Q: The target is prefoldin subunit 1 from Hypsibioidea: MEAADPELTKAFQQLQSKKQETAQQVELMDNKIGGTARAVKISELTLAEVSDQPIDAHLYRCIGRAFFLSSKTGIQDFFQTKVSKLNENIRAYQESKAVLQKELKESEQAIRELVMRKKQQMSSLSSSGSTGTAGNWDKPD

The starting minibinder is: SLLEELLEAMREAVRENAGRPPEEVRFLVRIAYYEFVLEHPEIDEDEARALYRSFIDSLPPPPRQ

Co-folded model of the target and the binder:
Amino acid sequence: MEAADPELTKAFQQLQSKKQETAQQVELMDNKIGGTARAVKISELTLAEVSDQPIDAHLYRCIGRAFFLSSKTGIQDFFQTKVSKLNENIRAYQESKAVLQKELKESEQAIRELVMRKKQQMSSLSSSGSTGTAGNWDKPD
Amino acid sequence: SLLEELLEAMREAVRENAGRPPEEVRFLVRIAYYEFVLEHPEIDEDEARALYRSFIDSLPPPPRQ
């Protein structure tokens, strides 16, 4: 019966729950990374367009965002800062994902060690309780 | 396939432990199942669990309690 080793059964059930939770959190991190990476790409392309303008070009204010940044260098600085912050967010998401995956691997290793210990415990019990059928160290004859 | 390999791993556990009490054989089959699933994270865990349950149900029942 599976209740014969409740420690092992519970530990394996908890591992399966942790695998599911980790998969959900990794998917969330991947979605955030993807969205943030798209924002980086848009900002980099915008920065490249602005950078192609002459320094004295009459730059129109960004419509739809009431920016006070009207100079080329002001707009360049704004997008450079935005790209830097977005990339920091990507690195933070990647680090969170790596921590989650490492914690799952550590939990898996702990269960492997528990399984090994229980298997070895079973072998010890068989050896110590065993030899009603006499070891073959018997007398000859 | 991975499921066929799992089935063979459980059958080997039975063969290696022939002569043990049925409860010990069933425990060692469960250990073989856990070891296989841990070693093969790509396995379909629902199908593996179903195969394990079917296999364990095919073994001689434990002694009455």
């Amino acid at each position: 019966m599976e209740a014969a080793d409740p420690e092992l059964t519970k530990a394996f059930q908890q591992l399966q729950s942790k695998k599911q939770e980790t998969a959900q959190q990794v998917e969330l991190m991947d979605n955030k990374i993807g969205g943030t990476a798209r924002a980086v790409k848009i900002s980099e392309l915008t920065l490249a367009e602005v950078s192609d303008q002459p320094i004295d070009a009459h730059l129109y204010r960004c419509i739809g965002r009431a920016f006070f940044l009207s100079s080329k260098t002001g707009i360049q600085d704004f997008f450079q800062t935005k790209v830097s912050k977005l990339n920091e967010n990507i690195r933070a998401y990647q680090e969170s994902k790596a921590v989650l995956q490492k914690e799952l691997k550590e939990s898996e290793q702990a269960i492997r060690e528990l399984v090994m210990r229980k298997k070895q415990q079973m072998s010890s019990l068989s050896s110590s309780g065993s030899t009603g059928t006499a070891g073959n160290w018997d007398k000859p004859d | 396939s991975l499921l066929e390999e799992l089935l063979e791993a459980m059958r080997e556990a039975v063969r290696e432990n022939a002569g043990r009490p049925p409860e010990e054989v069933r425990f060692l089959v469960r250990i073989a199942y856990y070891e296989f699933v841990l070693e093969h994270p790509e396995i379909d865990e629902d199908e593996a669990r179903a195969l394990y349950r079917s296999f364990i149900d095919s073994l001689p029942p434990p002694p009455r309690q």

Where do they meet?

A: The binder's second helix lies across two helical stretches of the target. Binder F27, L28, I31, Y34, V37 and L38 cover a largely nonpolar surface that includes target L8, F12, I111, V115 and M122. Around it, binder E35, E39 and E45 form salt bridges with target K119, R112 and K19, respectively. All structures and binding changes here are computed, and none is confirmed by measurement.

Q: Does the binder mutation Y34→W reduce affinity for the target?

A: Yes, predicted affinity decreases. Binder Y34 rests against target L8 and F12, where the larger tryptophan may not fit. The mutant cannot be placed reliably, so crowding is only an inference.

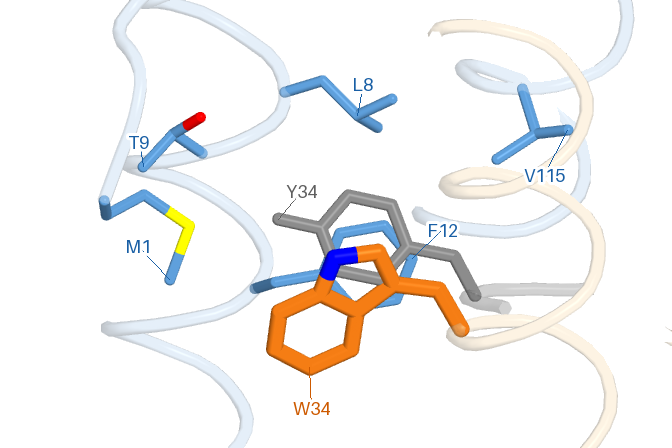
Y34→W near target L8 and F12, with the old side chain gray, the new one orange and target residues blue. The close-ups each come from a single predicted structure, whose polar contacts are dashed; the text goes by what most predictions agree on, which may be fewer bonds.

Q: Is E23→I + L28→K worse at binding than the starting design?

A: Yes, it is predicted to be worse. Binder E23 has no consistent partner, while L28 lies against target M122. A lysine there would bring charge to a nonpolar contact, though either mutation could be responsible.

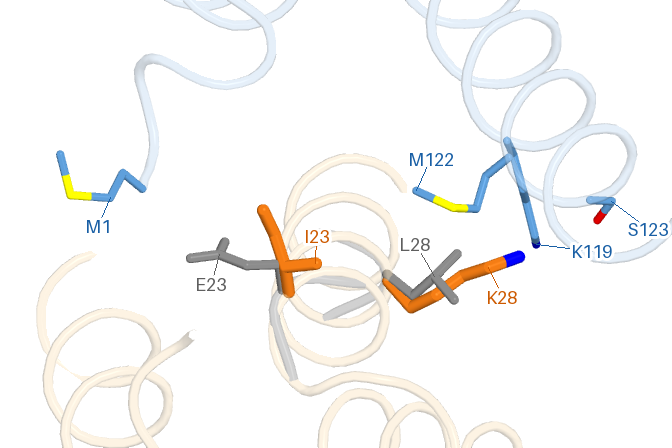
E23→I + L28→K overlaid on the earlier pose, near target K119, M122 and S123.

Q: Estimate whether R20→F improves, impairs or maintains binding.

A: It likely impairs binding, as modelled. R20, in a binder loop, hydrogen-bonds to target S126, and a phenylalanine side chain has no polar group to replace that bond.

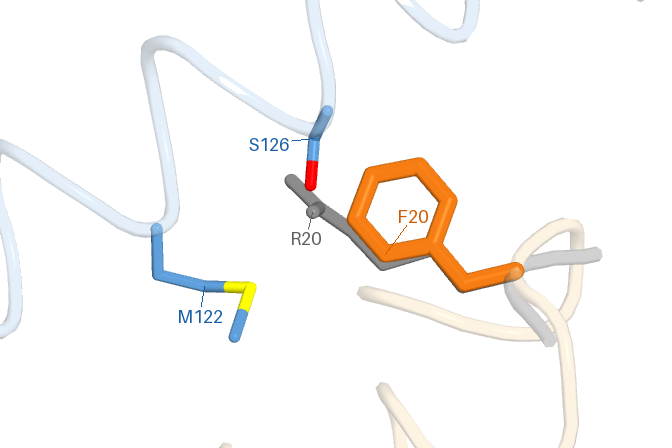
R20→F beside target M122 and S126.

Q: What would you expect from L38→I + Y52→G?

A: Expect weaker binding. Binder L38 nestles among target F12, I111 and R112, while Y52, in the third helix, grazes target E2. Isoleucine branches differently and glycine can loosen a helix, so both are plausible causes.

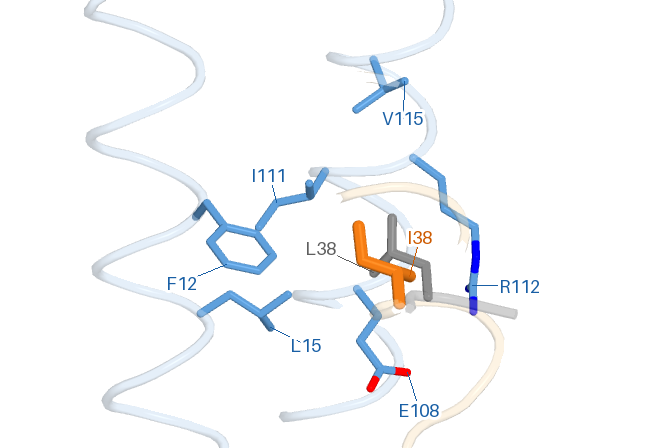
L38→I among target F12, I111 and R112.

Q: How does binding shift, if at all, with V37→I + E39→D?

A: It hardly shifts in the prediction, so the starting design stays. Binder V37 touches target F12, and E39 pairs with target R112. Both mutations preserve their chemical character, but the mutant's pose is too uncertain to say whether those contacts survive.

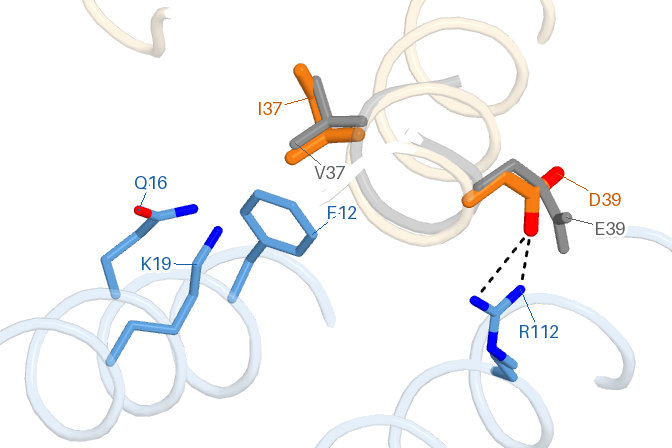
V37→I + E39→D with target F12 and R112.

Q: Does E45→D reduce affinity?

A: No, predicted affinity increases, making this the best design so far. In the binder's third helix, the shorter aspartate keeps the contact with target Q16 and the salt bridge to target K19, and now also packs against that lysine.

The binder shifts too. Its Y33 reaches target F12 and its P41 backbone hydrogen-bonds to target K19, while F27 leaves target D5 and K118, and L38 leaves target F12. The shorter acid may favor this new seating.

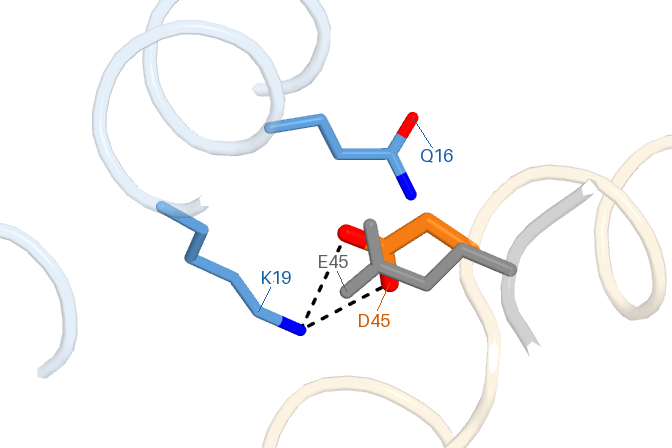
E45→D beside target Q16 and K19.

Q: With D45 carried forward, is I31→Y + D45→N worse at binding?

A: Yes, far worse by prediction. Binder I31 sits against target V115 and K119, where tyrosine may be too bulky. Asparagine also removes the charge that pairs D45 with target K19. The two effects cannot be separated.

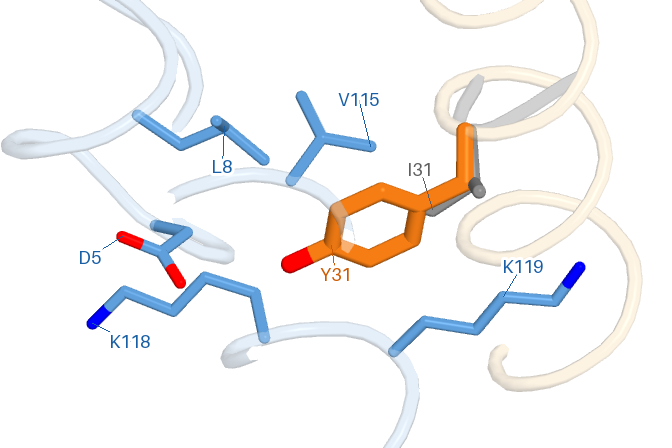
I31→Y overlaid on the earlier pose, near target V115, K118 and K119.

Q: Would V14→L + I31→E improve, impair or maintain binding?

A: It is predicted to impair it greatly. V14, in the binder's first helix, makes no lasting target contact. Glutamate at 31 might seem suited to the nearby target lysines, but it would put a charge against target V115. That could be costly, as could altered packing around binder position 14.

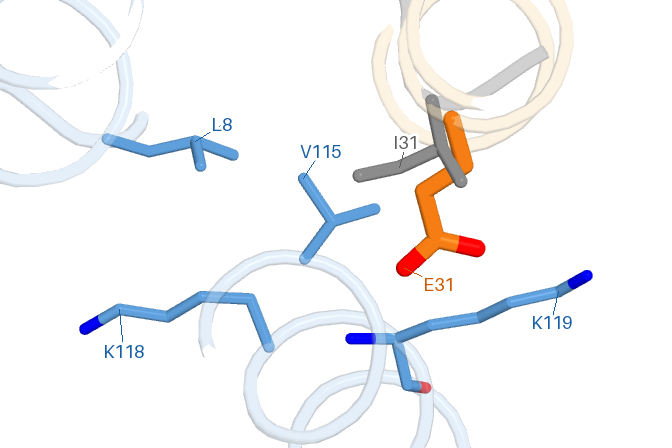
I31→E overlaid on the earlier pose, near target L8, V115 and K119.

Q: What should I expect if L38→F is applied?

A: Expect much weaker binding. Binder L38 now fits against target E108, I111 and R112, with a backbone hydrogen bond to that arginine. No dependable pose emerges for the mutant, but a rigid ring is probably too large for this spot.

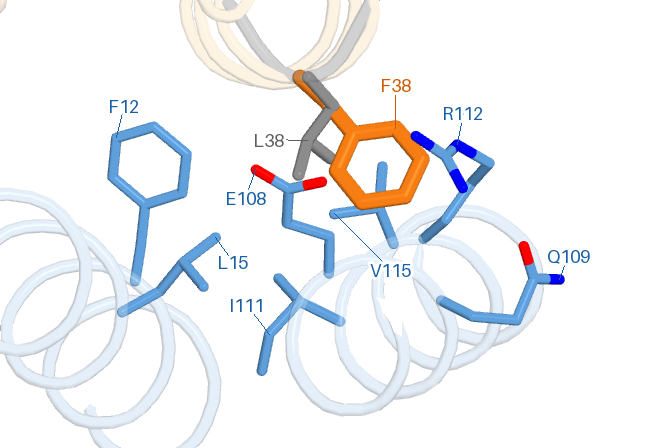
L38→F overlaid on the earlier pose, among target E108, I111 and R112.

Q: Which way, if any, does binding move with L28→Q + P41→V?

A: It moves sharply downward in the prediction. Binder L28 now only brushes target M122, while the P41 backbone bonds to target K19. Proline may hold its loop in shape for that bond, although the polar glutamine could also contribute to the loss.

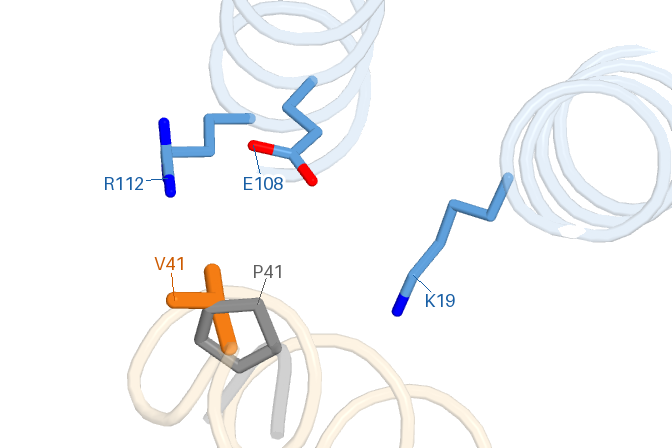
P41→V with target K19, E108 and R112.

Q: Does R15→D reduce affinity?

A: No, computed affinity seems steady, and the mutation is not kept. Neither residue at this first-helix position engages the target consistently, which probably explains why a charge reversal is tolerated.

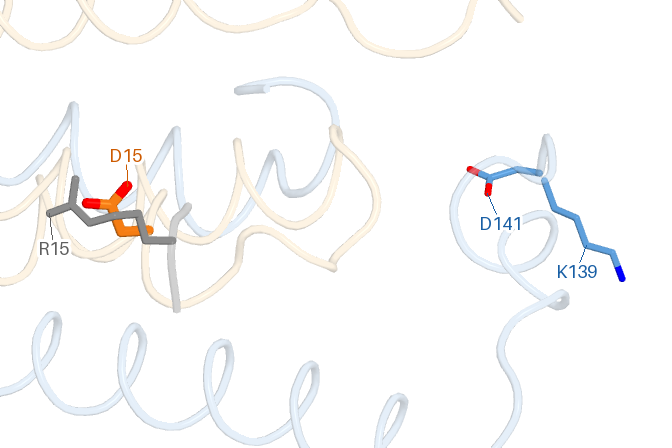
R15→D with target K139 and D141.

Q: Is R30→H + Y34→I worse than the best design so far?

A: No, it is predicted to be better, and both mutations join D45. Binder R30 touches target E2 and hydrogen-bonds to target T9, whereas histidine simply rests against T9. Isoleucine at 34 keeps target L8 and F12 but gives up V115.

Elsewhere, binder F27 regains target K118, and L38 trades target I111 for F12. Smaller side chains may let the helix settle more comfortably, but neither mutation can take the credit alone.

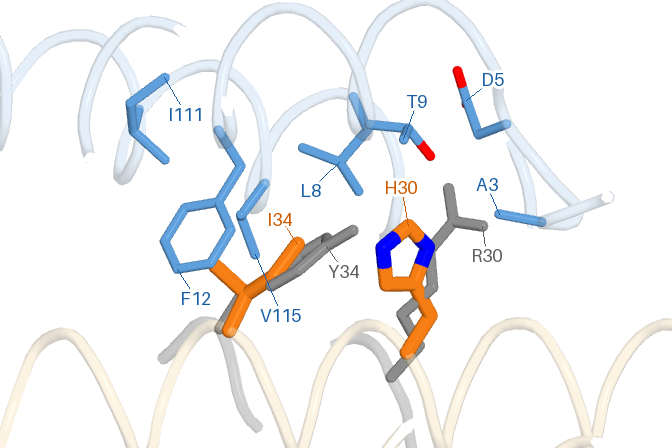
R30→H + Y34→I near target L8, T9 and F12.

Q: What is your estimate for I34→Y + E39→R?

A: It likely impairs binding severely, as modelled. Position 34 returns to tyrosine against target L8 and F12. Binder E39 only skims target R112 in this design, but arginine would set like charges close together. Repulsion, the restored bulk or both may be at work.

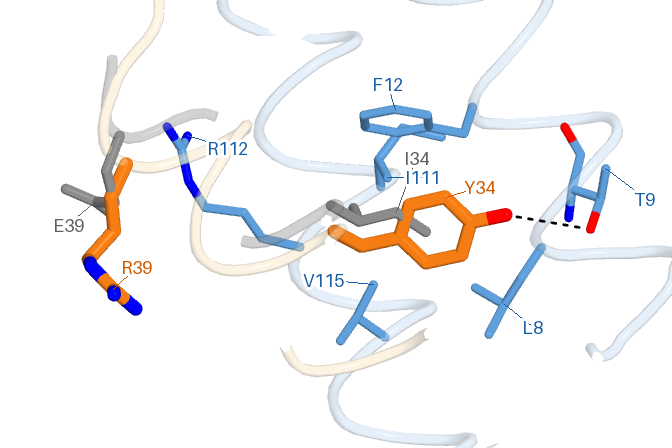
I34→Y + E39→R near target L8, F12 and R112.

Q: What would you expect of F27→Q + H30→E?

A: Expect stronger binding, probably, and both mutations are carried forward. Binder F27 lies against target K118 and M122. Glutamine keeps M122 and reaches target A4, hydrogen-bonding to its backbone. Where H30 only touches target T9, glutamate hydrogen-bonds to T9 and the backbone of target D5, and also contacts A4. Together they appear to secure the target's N-terminal loop.

Binder R20 also gains a bond to the target M122 backbone, I31 trades target V115 for K118, and E35 packs against target K119. Binder P41 loses its bond to target K19.

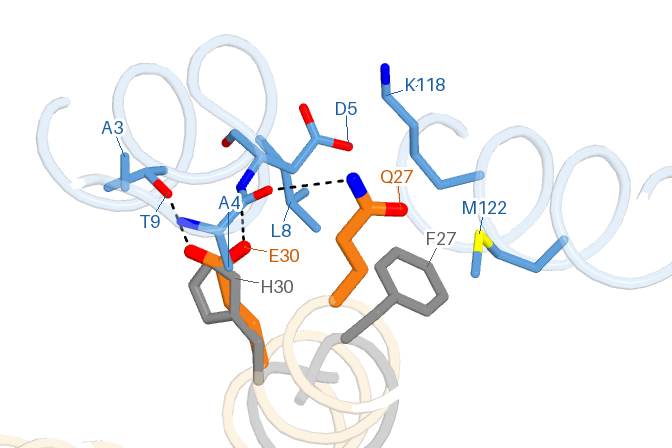
F27→Q + H30→E with target A4, D5, T9 and M122.

Q: Does binding shift with Y52→F?

A: It doesn't shift appreciably in the prediction, and tyrosine stays. Binder Y52 has only a glancing contact with target A4, and phenylalanine has no stable one, so the hydroxyl seems to add little.

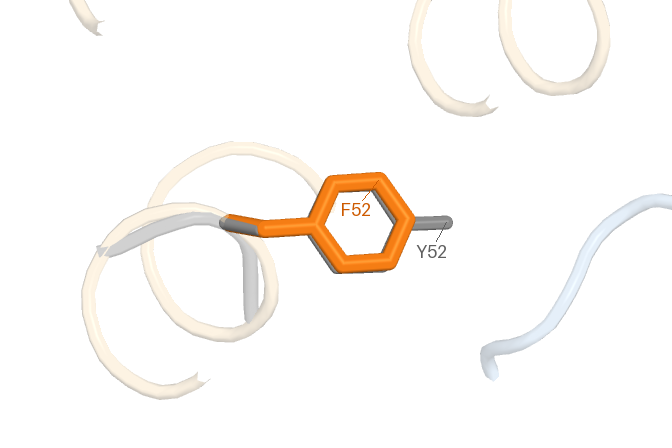
Y52→F with the old binder overlaid on the new pose and no target residue close enough to draw.

Q: Does I31→N + L38→D reduce affinity?

A: Yes, predicted affinity falls steeply. Binder I31 lies along target K118 and K119, and L38 along target R112. Those long side chains offer hydrocarbon surface as well as charge, and short polar replacements probably cover it poorly, even when one is an acid near arginine.

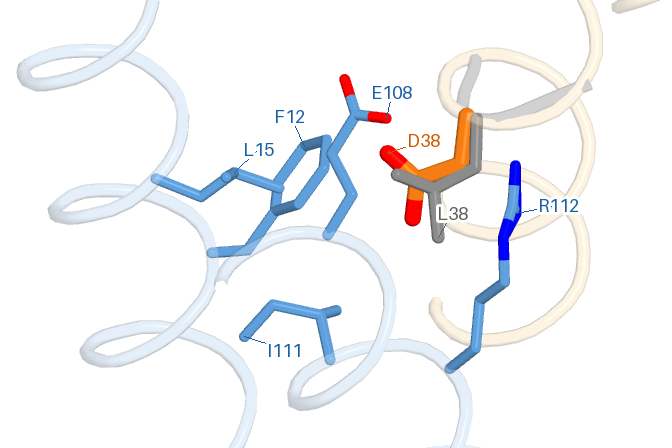
L38→D overlaid on the earlier pose, near target F12, I111 and R112.

Q: Is E24→L + E30→K worse than the best design so far?

A: Yes, it is predicted to be far worse. Binder E24 touches target M122, and E30 bonds to target T9 and the D5 backbone. Lysine cannot accept hydrogen bonds as glutamate does, which is a plausible cause, though leucine's share is unknown.

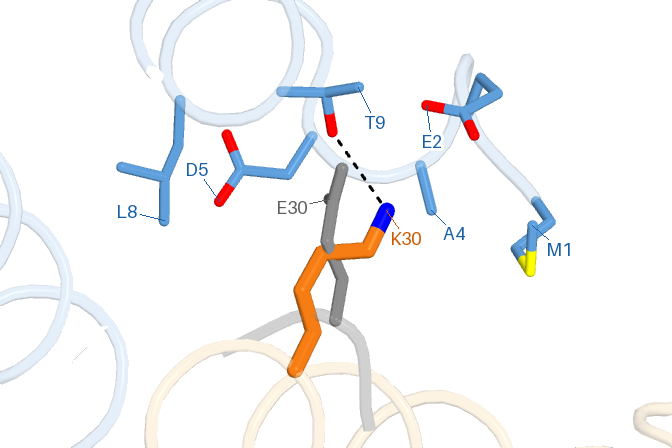
E30→K near target A4, D5 and T9.

Q: Estimate whether D57→E improves, impairs or maintains binding.

A: It likely maintains predicted binding and is not adopted. Either acid at this third-helix position only grazes target M1, so the added length appears to gain nothing.

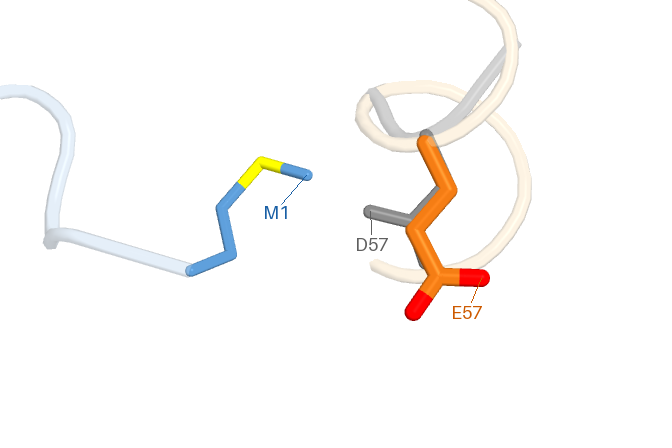
D57→E beside target M1.

Q: What would you expect from E30→Q + D57→E?

A: Expect roughly unchanged binding, so neither is kept. Glutamine retains the contact with target A4 and the bonds to target T9 and the D5 backbone, adding packing against target D5 and L8. Binder position 57 again just brushes target M1. Since D57→E alone is neutral, hydrogen bonding seems to matter more than negative charge at 30.

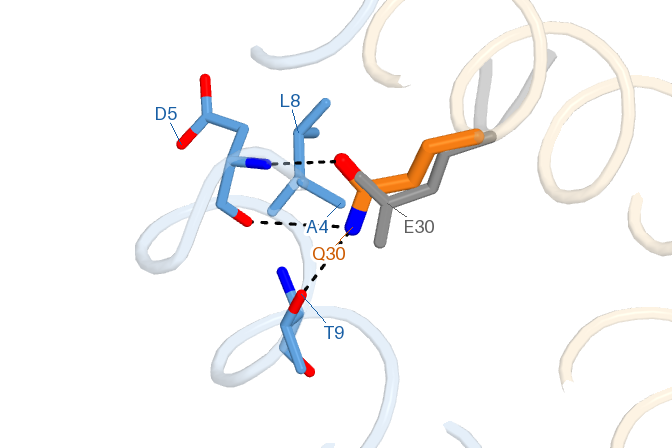
E30→Q with target A4, D5, L8 and T9.

Q: Which design is best overall?

A: The one carrying F27→Q + R30→E + Y34→I + E45→D, which has a confidently modelled interface and is predicted to bind far better than the start: SLLEELLEAMREAVRENAGRPPEEVRQLVEIAYIEFVLEHPEIDDDEARALYRSFIDSLPPPPRQ

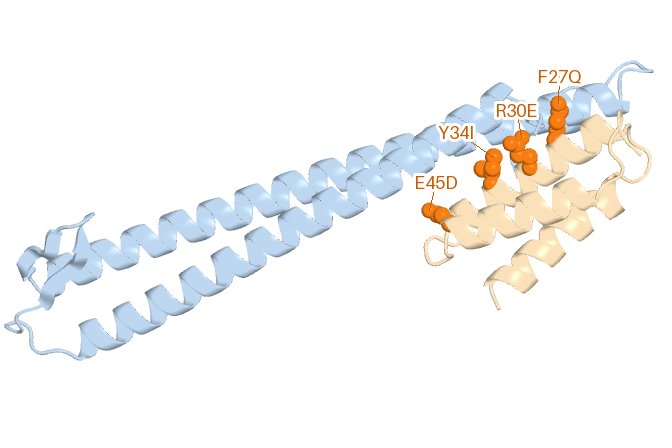
The final complex, with the target pale blue, the binder pale orange and side chains that differ from the start as orange spheres.

Q: What does this target want from a binder?

A: The predictions favor a helix with medium-sized aliphatic side chains at its center: I31 along target K118 and K119, I34 on target L8 and F12, and L38 against target R112. Binder Y33 and V37 further cover target F12.

Around that center they favor polar partners: glutamine at 27 and glutamate or glutamine at 30 for the target's N-terminal backbone, acids at 35 and 39 facing target K119 and R112, and aspartate at 45 for target K19. Only the gain from D45 is isolated by a single mutation.

They disfavor tryptophan at 34 and phenylalanine at 20 or 38. Less certainly, because the mutations come in pairs, they also disfavor polar or bulky residues at 31, polar ones at 28 or 38, lysine at 30, arginine at 39, and losing P41 or the charge at 45.